Student: The target is UPF0102 protein ENQ74_14590 from Terriglobia: MGRDAEDAAHRFLQSKGMRIVARNYRTRTGAAEVDLVAMDGSTLVFVEVKSRATSEFGAPDRAIDDAKRRKVLYGAIDFLHRCPQRPAGGIRFDVVSIVAGERPEIVHFRNAFRAEEQALGGRNGNAR

The starting minibinder is: PTKEELIKEYKDMSELYEEIKAKREEAKADGSPAAALDAVIYGQMLTMAFIYLDYLYKEIQKQ

The predicted pose of the binder on its target:
Amino acid sequence: MGRDAEDAAHRFLQSKGMRIVARNYRTRTGAAEVDLVAMDGSTLVFVEVKSRATSEFGAPDRAIDDAKRRKVLYGAIDFLHRCPQRPAGGIRFDVVSIVAGERPEIVHFRNAFRAEEQALGGRNGNAR
Amino acid sequence: PTKEELIKEYKDMSELYEEIKAKREEAKADGSPAAALDAVIYGQMLTMAFIYLDYLYKEIQKQ
Repeated sequence: MGRDAEDAAHRFLQSKGMRIVARNYRTRTGAAEVDLVAMDGSTLVFVEVKSRATSEFGAPDRAIDDAKRRKVLYGAIDFLHRCPQRPAGGIRFDVVSIVAGERPEIVHFRNAFRAEEQALGGRNGNAR
Repeated sequence: PTKEELIKEYKDMSELYEEIKAKREEAKADGSPAAALDAVIYGQMLTMAFIYLDYLYKEIQKQ
């Protein structure tokens, strides 16, 4: 993932009224990293940025693998523990998908996954 | 990741879990409005940590 994709995601989220509070946040142990951490009103949002080349046309998607979801979860725990943020609106996990180019296509997936999604995933097969 | 790496992550998260649990108890005992919000946030963090620990435990058992 390039700095350009992170820059584009950063500016895009700001244009939507979100405030970026951390970028490339690393856990104390270095075991995990979160691409962007933002406030959306009173909600603290942990954002993963995906990018791909224009030669791979197709619908942007929210998919991130299970291992990556777990790393973002660890990052969120670490961030909340170390930082004095008080997200009265709770927490949320978003994905920003970017197709690079002169006019990049940016799709923001709000609530792209929940922390407990893996525990519930096998029960709901229709919408997935 | 190796089994040894998973066990290390499990131990690290277990330590953090206990630390957050202690902070939540302190916040509940404080009783101020600010402490009440902290307690809610710590509770959410404990839920996430439990889910992560359960995942790590299952991955370790697969090794």

Tutor: Every structure and binding outcome here is computed, not measured.

Student: The first trial puts aspartate in place of Ile41, which sits in the binder's second helix against target Pro87. What happens?

Tutor: It is predicted to weaken binding. The pose shifts, and Asp41 forms a salt bridge with target Arg86. That pairing apparently cannot repay the lost nonpolar contact.

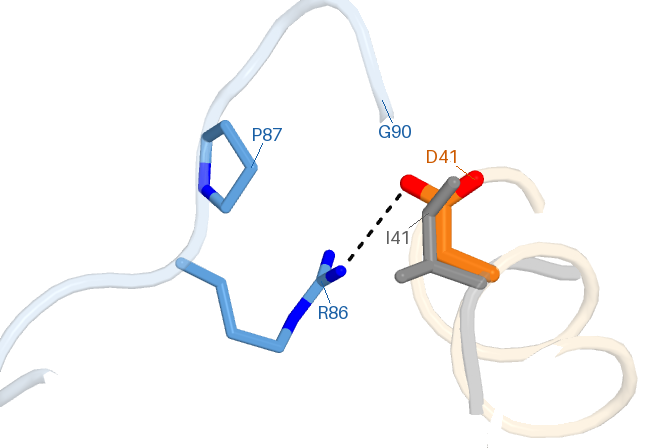
Aspartate in place of Ile41 near target Arg86 and Pro87, with the old side chain gray, the new one orange and target residues blue. The close-ups each come from a single predicted structure, whose polar contacts are dashed; the text counts only contacts that most of the models share.

Student: What about serine in place of Ile20, tyrosine in place of Met45 and aspartate in place of Tyr52?

Tutor: Ile20 grazes target Ile77 and His81, Met45 rests on target Leu80 and His81, and Tyr52 lies against target Arg70 and Tyr74. The predicted effect is strongly negative, and no reliable pose emerges. Trading an aromatic ring for a short acid could cost much packing, but any of the three may be responsible.

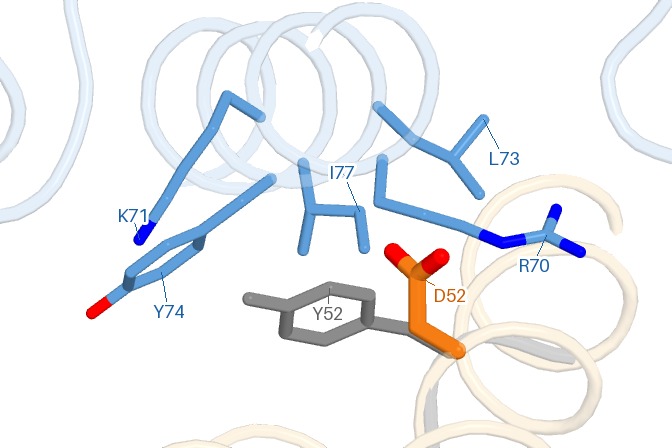
Aspartate in place of Tyr52 near target Arg70, Leu73 and Tyr74.

Student: Glu9, in the binder's first helix, has no stable partner on the target. How does tyrosine in its place fare?

Tutor: Binding is predicted to weaken, so the starting design remains the current lead. Tyr9 does reach target Ala31, and the contacts leave the loss unexplained.

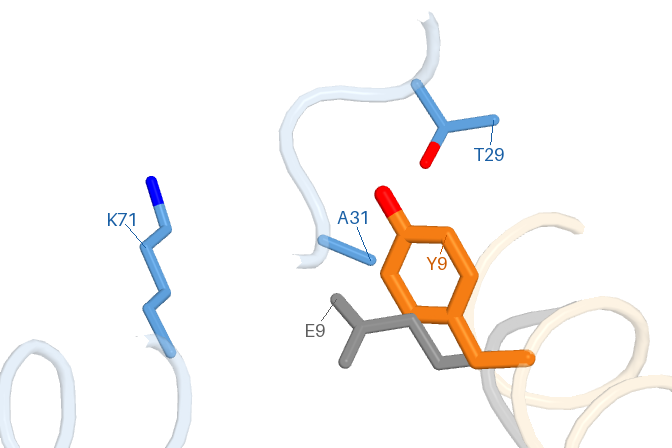
Tyrosine in place of Glu9 near target Thr29, Ala31 and Lys71.

Student: And tyrosine in place of Ala34, with alanine in place of Met48?

Tutor: Ala34 makes no lasting contact, while Met48 nestles among target Leu73, Ile77, Ile91 and Ala115. The pair is predicted to weaken binding greatly, leaving no trustworthy pose. Alanine probably leaves that hydrophobic pocket empty, though Tyr34 may contribute.

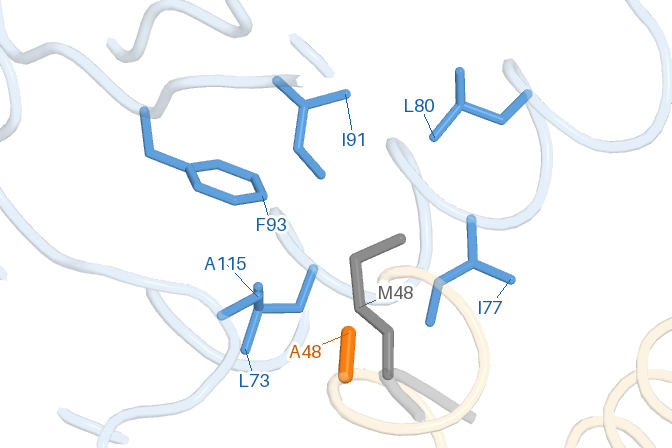
Alanine in place of Met48 among target Leu73, Ile77, Ile91 and Phe93.

Student: Back at the contact with target Pro87, what does leucine in place of Ile41 do?

Tutor: Predicted binding is essentially unchanged, and isoleucine stays. Leu41 leans on target Leu80 instead. Set beside the aspartate result, this suggests that nonpolar character matters more here than exact shape.

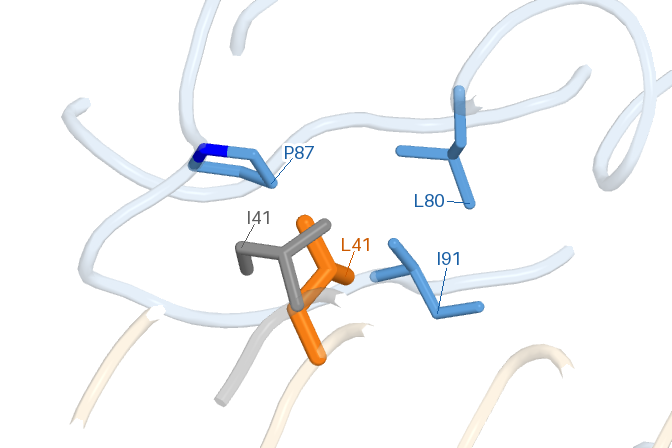
Leucine in place of Ile41 near target Leu80, Pro87 and Ile91.

Student: Next come glutamate in place of Asp12 and arginine in place of Gln44. The old residues only brush target Thr29 and Gly90, respectively.

Tutor: Together they are predicted to strengthen binding, and this becomes the current lead. Glu12 stays peripheral. Arg44 lies against target Ile91, hydrogen-bonds to its backbone and forms a salt bridge with target Glu116. Arginine's reach and charge likely drive the gain, although the changes come as a pair. There are possible costs: the like-charged target Arg114 is close, and binder Asp38 loses its salt bridge to target Arg86.

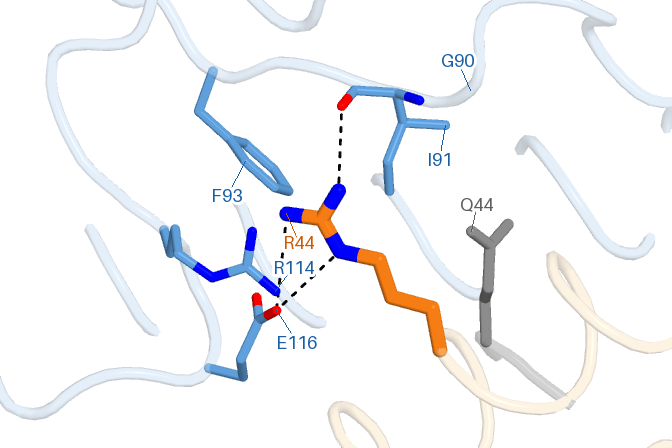
Arginine in place of Gln44 near target Ile91, Arg114 and Glu116.

Student: Binder Tyr42 rests against target Arg86 and hydrogen-bonds to it. What if proline takes its place?

Tutor: The predicted effect is large and negative. Pro42 still touches Arg86, but the hydrogen bond is gone. Proline also lacks the backbone NH that a helix relies on, so it may distort the second helix.

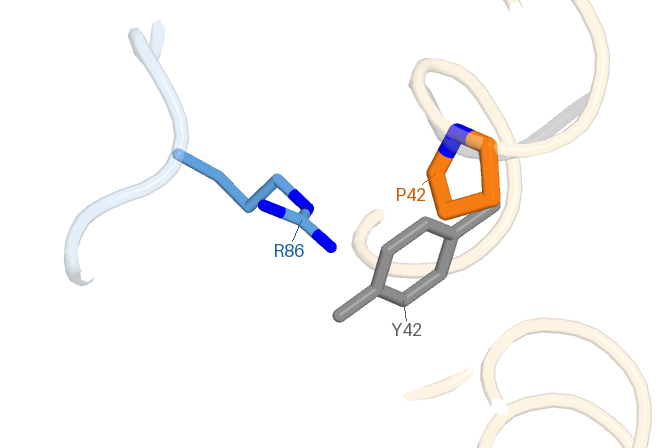
Proline in place of Tyr42 beside target Arg86.

Student: How about arginine in place of Thr47, which contacts target Glu116?

Tutor: The predicted effect is neutral, so threonine is kept. Arg47 hardly meets Glu116 and forms no salt bridge. An opposite charge nearby seems insufficient without suitable geometry.

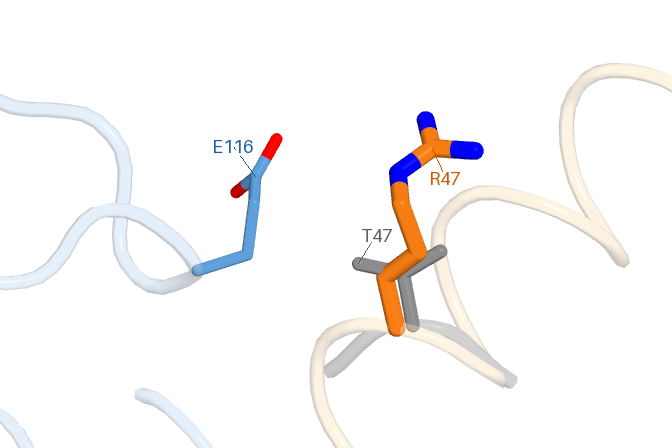
Arginine in place of Thr47 beside target Glu116.

Student: Now take glycine in place of Met13, lysine in place of Leu16 and glycine in place of Ala49.

Tutor: Met13 covers target Tyr74 and Ile77, Leu16 meets target Ile77 and His81, and Ala49 skims target Leu73 and Ile77. These changes are predicted to weaken binding. The pose moves: Gly13 only grazes His81, Lys16 keeps His81 alone, and Gly49 still skims Ile77. Binder Glu19 and Tyr42 also lose hydrogen bonds to the target. Less cover over Ile77 and helix-loosening glycines are both plausible causes.

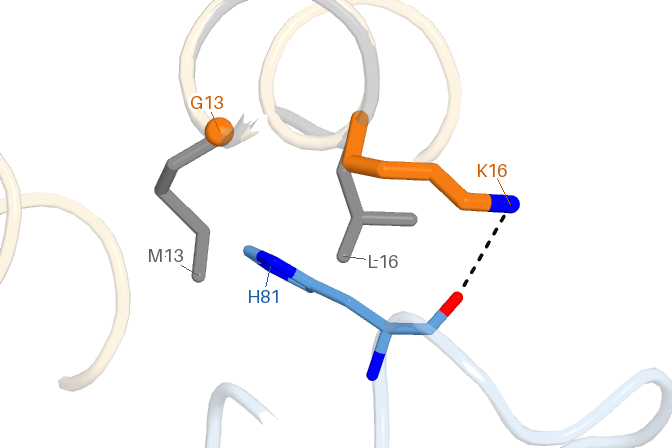
Lysine in place of Leu16 and glycine in place of Met13 near target His81.

Student: What of histidine in place of Leu16, glutamine in place of Met48 and valine in place of Ala49?

Tutor: All three old residues border target Ile77, and Met48 also reaches target Leu73, Ile91, Phe93 and Glu116. Binding is predicted to weaken sharply, with no dependable pose. Polar groups on a hydrophobic patch may be the trouble, or valine may crowd it; this trial cannot say which.

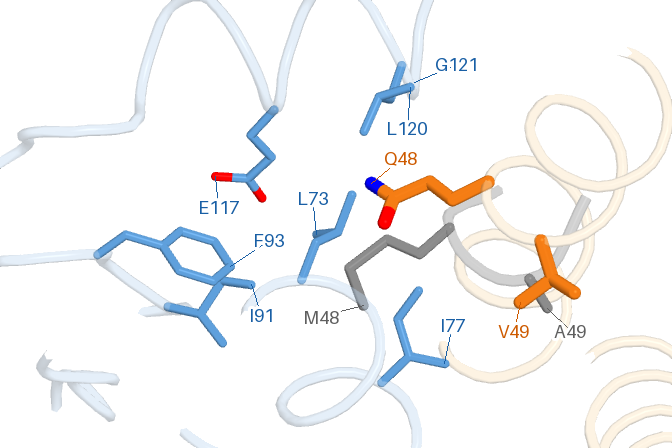
Glutamine in place of Met48 and valine in place of Ala49 near target Leu73, Ile77 and Ile91.

Student: And glutamine in place of Met48 alone, in that same pocket?

Tutor: Again the predicted effect is strongly negative and no convincing pose appears, so this change suffices by itself. Glutamine is about as long as methionine, but burying its amide is costly. Taken with the alanine trial, this suggests the pocket needs both bulk and hydrophobicity.

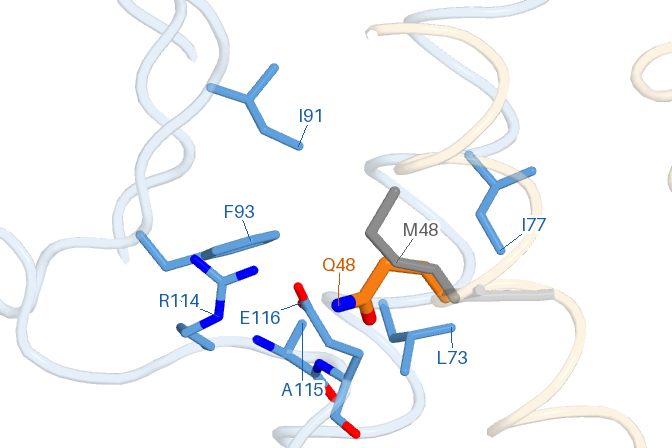
Glutamine in place of Met48 among target Leu73, Ile77, Ile91 and Phe93.

Student: Further along the second helix, Tyr55 leans on target Arg70. What does methionine in its place do?

Tutor: It is predicted to strengthen binding and joins the current lead. Met55 touches target Asp66 as well as Arg70, binder Leu56 now meets Arg70 too, and binder Asp38 regains its salt bridge. A flexible chain may settle against this helix more easily than a rigid ring.

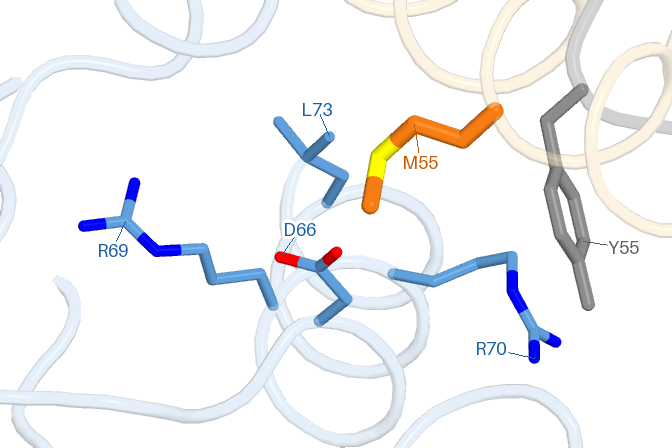
Methionine in place of Tyr55 near target Asp66, Arg69 and Arg70.

Student: Then there is glutamate in place of Asp38, with valine in place of Ile51. Asp38 pairs with target Arg86, and Ile51 contacts target Ala115 and Glu116.

Tutor: Predicted binding holds level, and neither is adopted. Glu38 preserves the salt bridge, while Val51 touches target Leu73 and Ala115. Each keeps its predecessor's chemistry, which probably explains the tolerance.

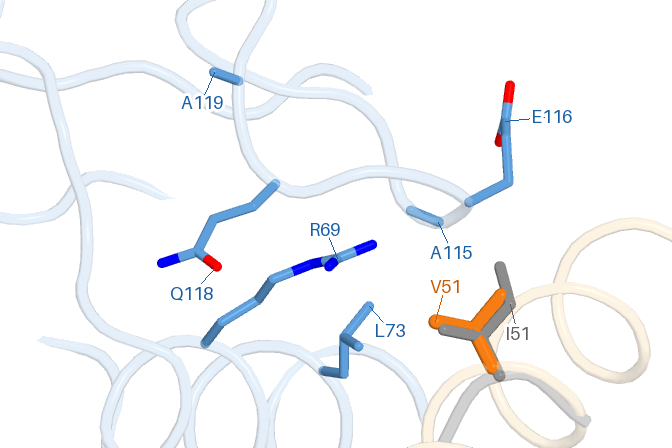
Valine in place of Ile51 near target Leu73, Ala115 and Glu116.

Student: Suppose valine in place of Ile51 comes with tyrosine in place of Met55, the residue on target Asp66 and Arg70?

Tutor: The predicted effect is negligible, and the current lead stands. Val51 meets target Leu73 and Glu116, and Tyr55 keeps only Arg70. Since restoring tyrosine costs nothing evident here, methionine's advantage may be modest or depend on its neighbor.

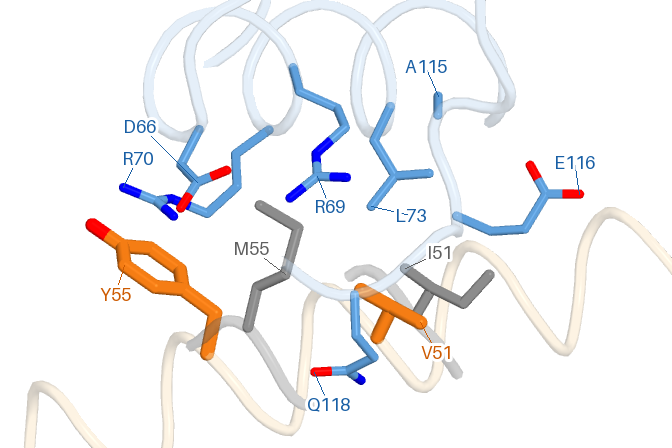
Valine in place of Ile51 and tyrosine in place of Met55 near target Asp66, Arg70 and Leu73.

Student: What about arginine in place of Lys23, asparagine in place of Leu37 and methionine in place of Leu46?

Tutor: Lys23 hydrogen-bonds to target His81, Leu37 lies on target Arg86 and Ala88, and Leu46 has no regular partner. The predicted effect is positive, and all three enter the current lead. Asn37 hydrogen-bonds to the backbone of target Pro87, whereas Arg23 only brushes His81 and Met46 stays clear. Binder Asp38 loses its salt bridge again. An amide suits exposed loop backbone, making Asn37 the likeliest contributor, though it is never tried alone.

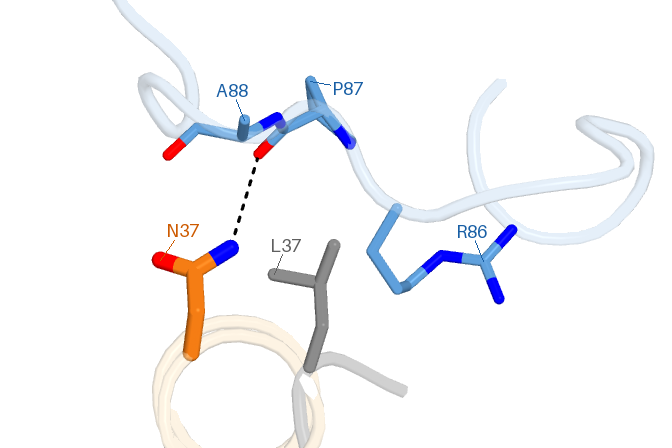
Asparagine in place of Leu37 near target Arg86, Pro87 and Ala88.

Student: Ala49 just skims target Ile77. Does serine in its place matter?

Tutor: Binding is predicted to stay much the same, so alanine remains. Ser49 makes the same glancing contact, and is presumably small enough to fit.

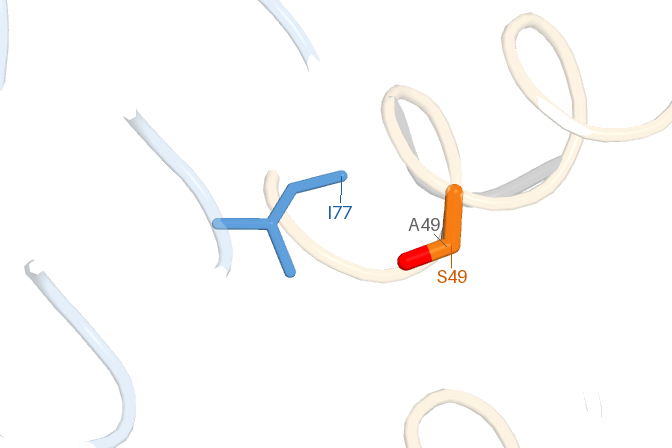
Serine in place of Ala49 beside target Ile77.

Student: And tryptophan in place of Met13, against target Tyr74 and Ile77?

Tutor: That is predicted to weaken binding severely, and no credible pose remains. The large, rigid ring probably cannot fit where methionine bends. Hydrophobicity alone appears insufficient here.

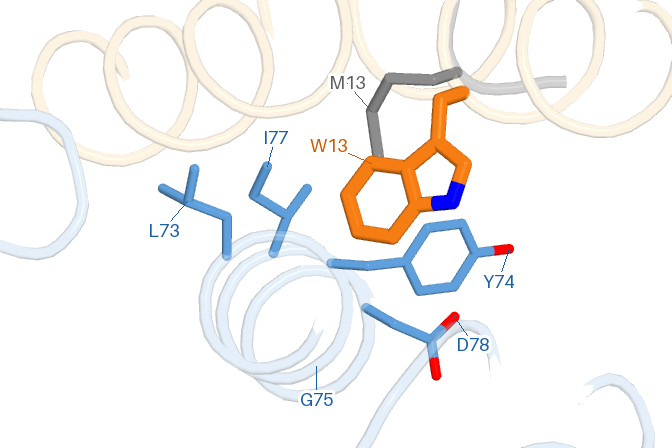
Tryptophan in place of Met13 near target Tyr74, Ile77 and Asp78.

Student: In the current lead, Ile51 rests on target Glu116. What does valine in its place do by itself?

Tutor: The predicted effect is neutral, and isoleucine stays. Val51 holds that contact and adds target Leu73. As in the paired trials, isoleucine's extra carbon seems dispensable.

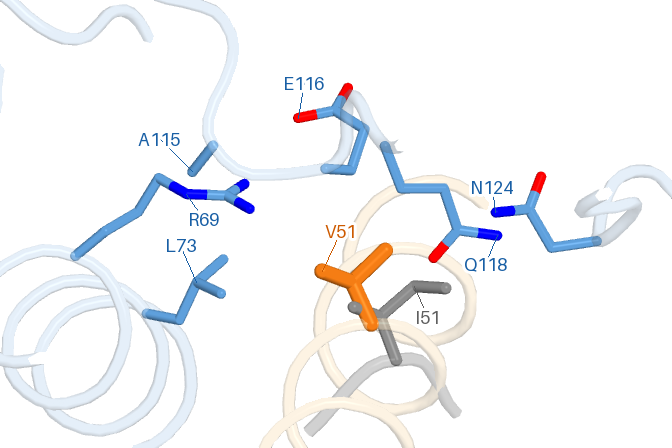
Valine in place of Ile51 near target Leu73 and Glu116.

Student: How about glutamate in place of Asp38, with glutamine in place of Arg44?

Tutor: Asp38 touches target Arg86, while Arg44 bonds to target Glu116 and the backbone of target Ile91. The changes are predicted to weaken binding substantially. Glu38 gains a salt bridge to Arg86, and binder Glu9 and Glu59 pair with target Arg70, but Gln44 has no stable contact. Since Glu38 is tolerated in an earlier trial, losing Arg44 is the probable cause.

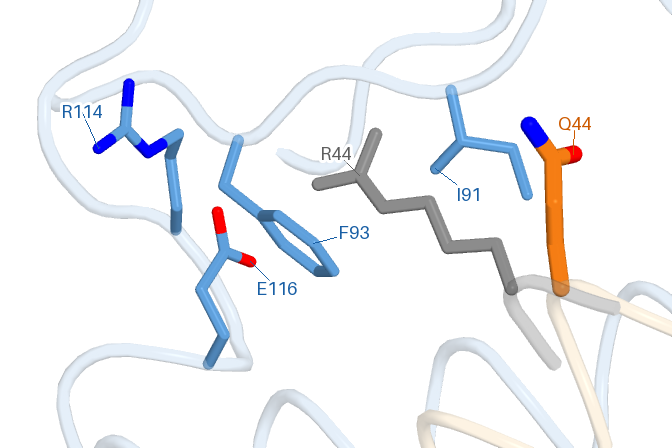
Glutamine in place of Arg44 near target Ile91, Arg114 and Glu116.

Student: Which design comes out best overall?

Tutor: The current lead, carrying Glu12, Arg23, Asn37, Arg44, Met46 and Met55. It has a confidently modelled interface and is predicted to bind far more strongly than the starting design: PTKEELIKEYKEMSELYEEIKARREEAKADGSPAAANDAVIYGRMMTMAFIYLDMLYKEIQKQ

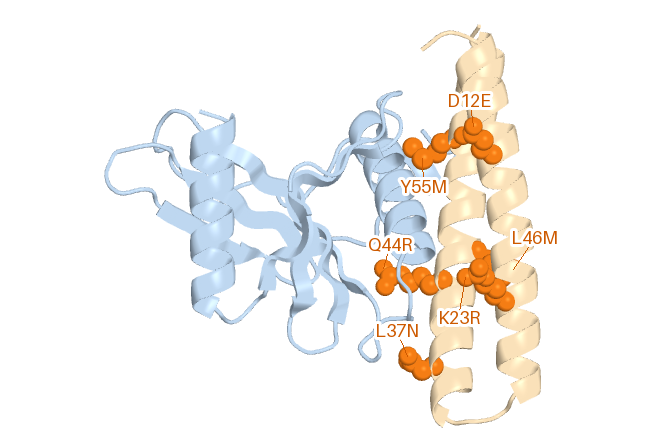
The final complex, with the target pale blue, the binder pale orange and side chains that differ from the start as orange spheres.

Student: So what does this target want from a binder?

Tutor: The predictions favor a closely fitted hydrophobic center. Binder Met48 fills the pocket at target Leu73, Ala76, Ile77 and Ile91. Binder Met13, Leu16, Met45 and Tyr52 cover the target helix from Arg70 to His81, although only position 13 among these is changed alone. Binder position 41 suits isoleucine or leucine, 51 isoleucine or valine, and 49 alanine or serine. Methionine at 55 has a possible edge near target Asp66 and Arg70.

Around that center, they favor well-placed polar groups: binder Arg44 reaching target Glu116 and the Ile91 backbone, Tyr42 bonding to target Arg86, and probably Asn37 meeting the backbone of target Pro87. A salt bridge from binder position 38 looks optional.

In the binder, they argue against a polar or probably a tiny residue at 48, tryptophan at 13, tyrosine at 9, aspartate at 41, proline at 42, and giving up arginine at 44, even when salt bridges appear elsewhere.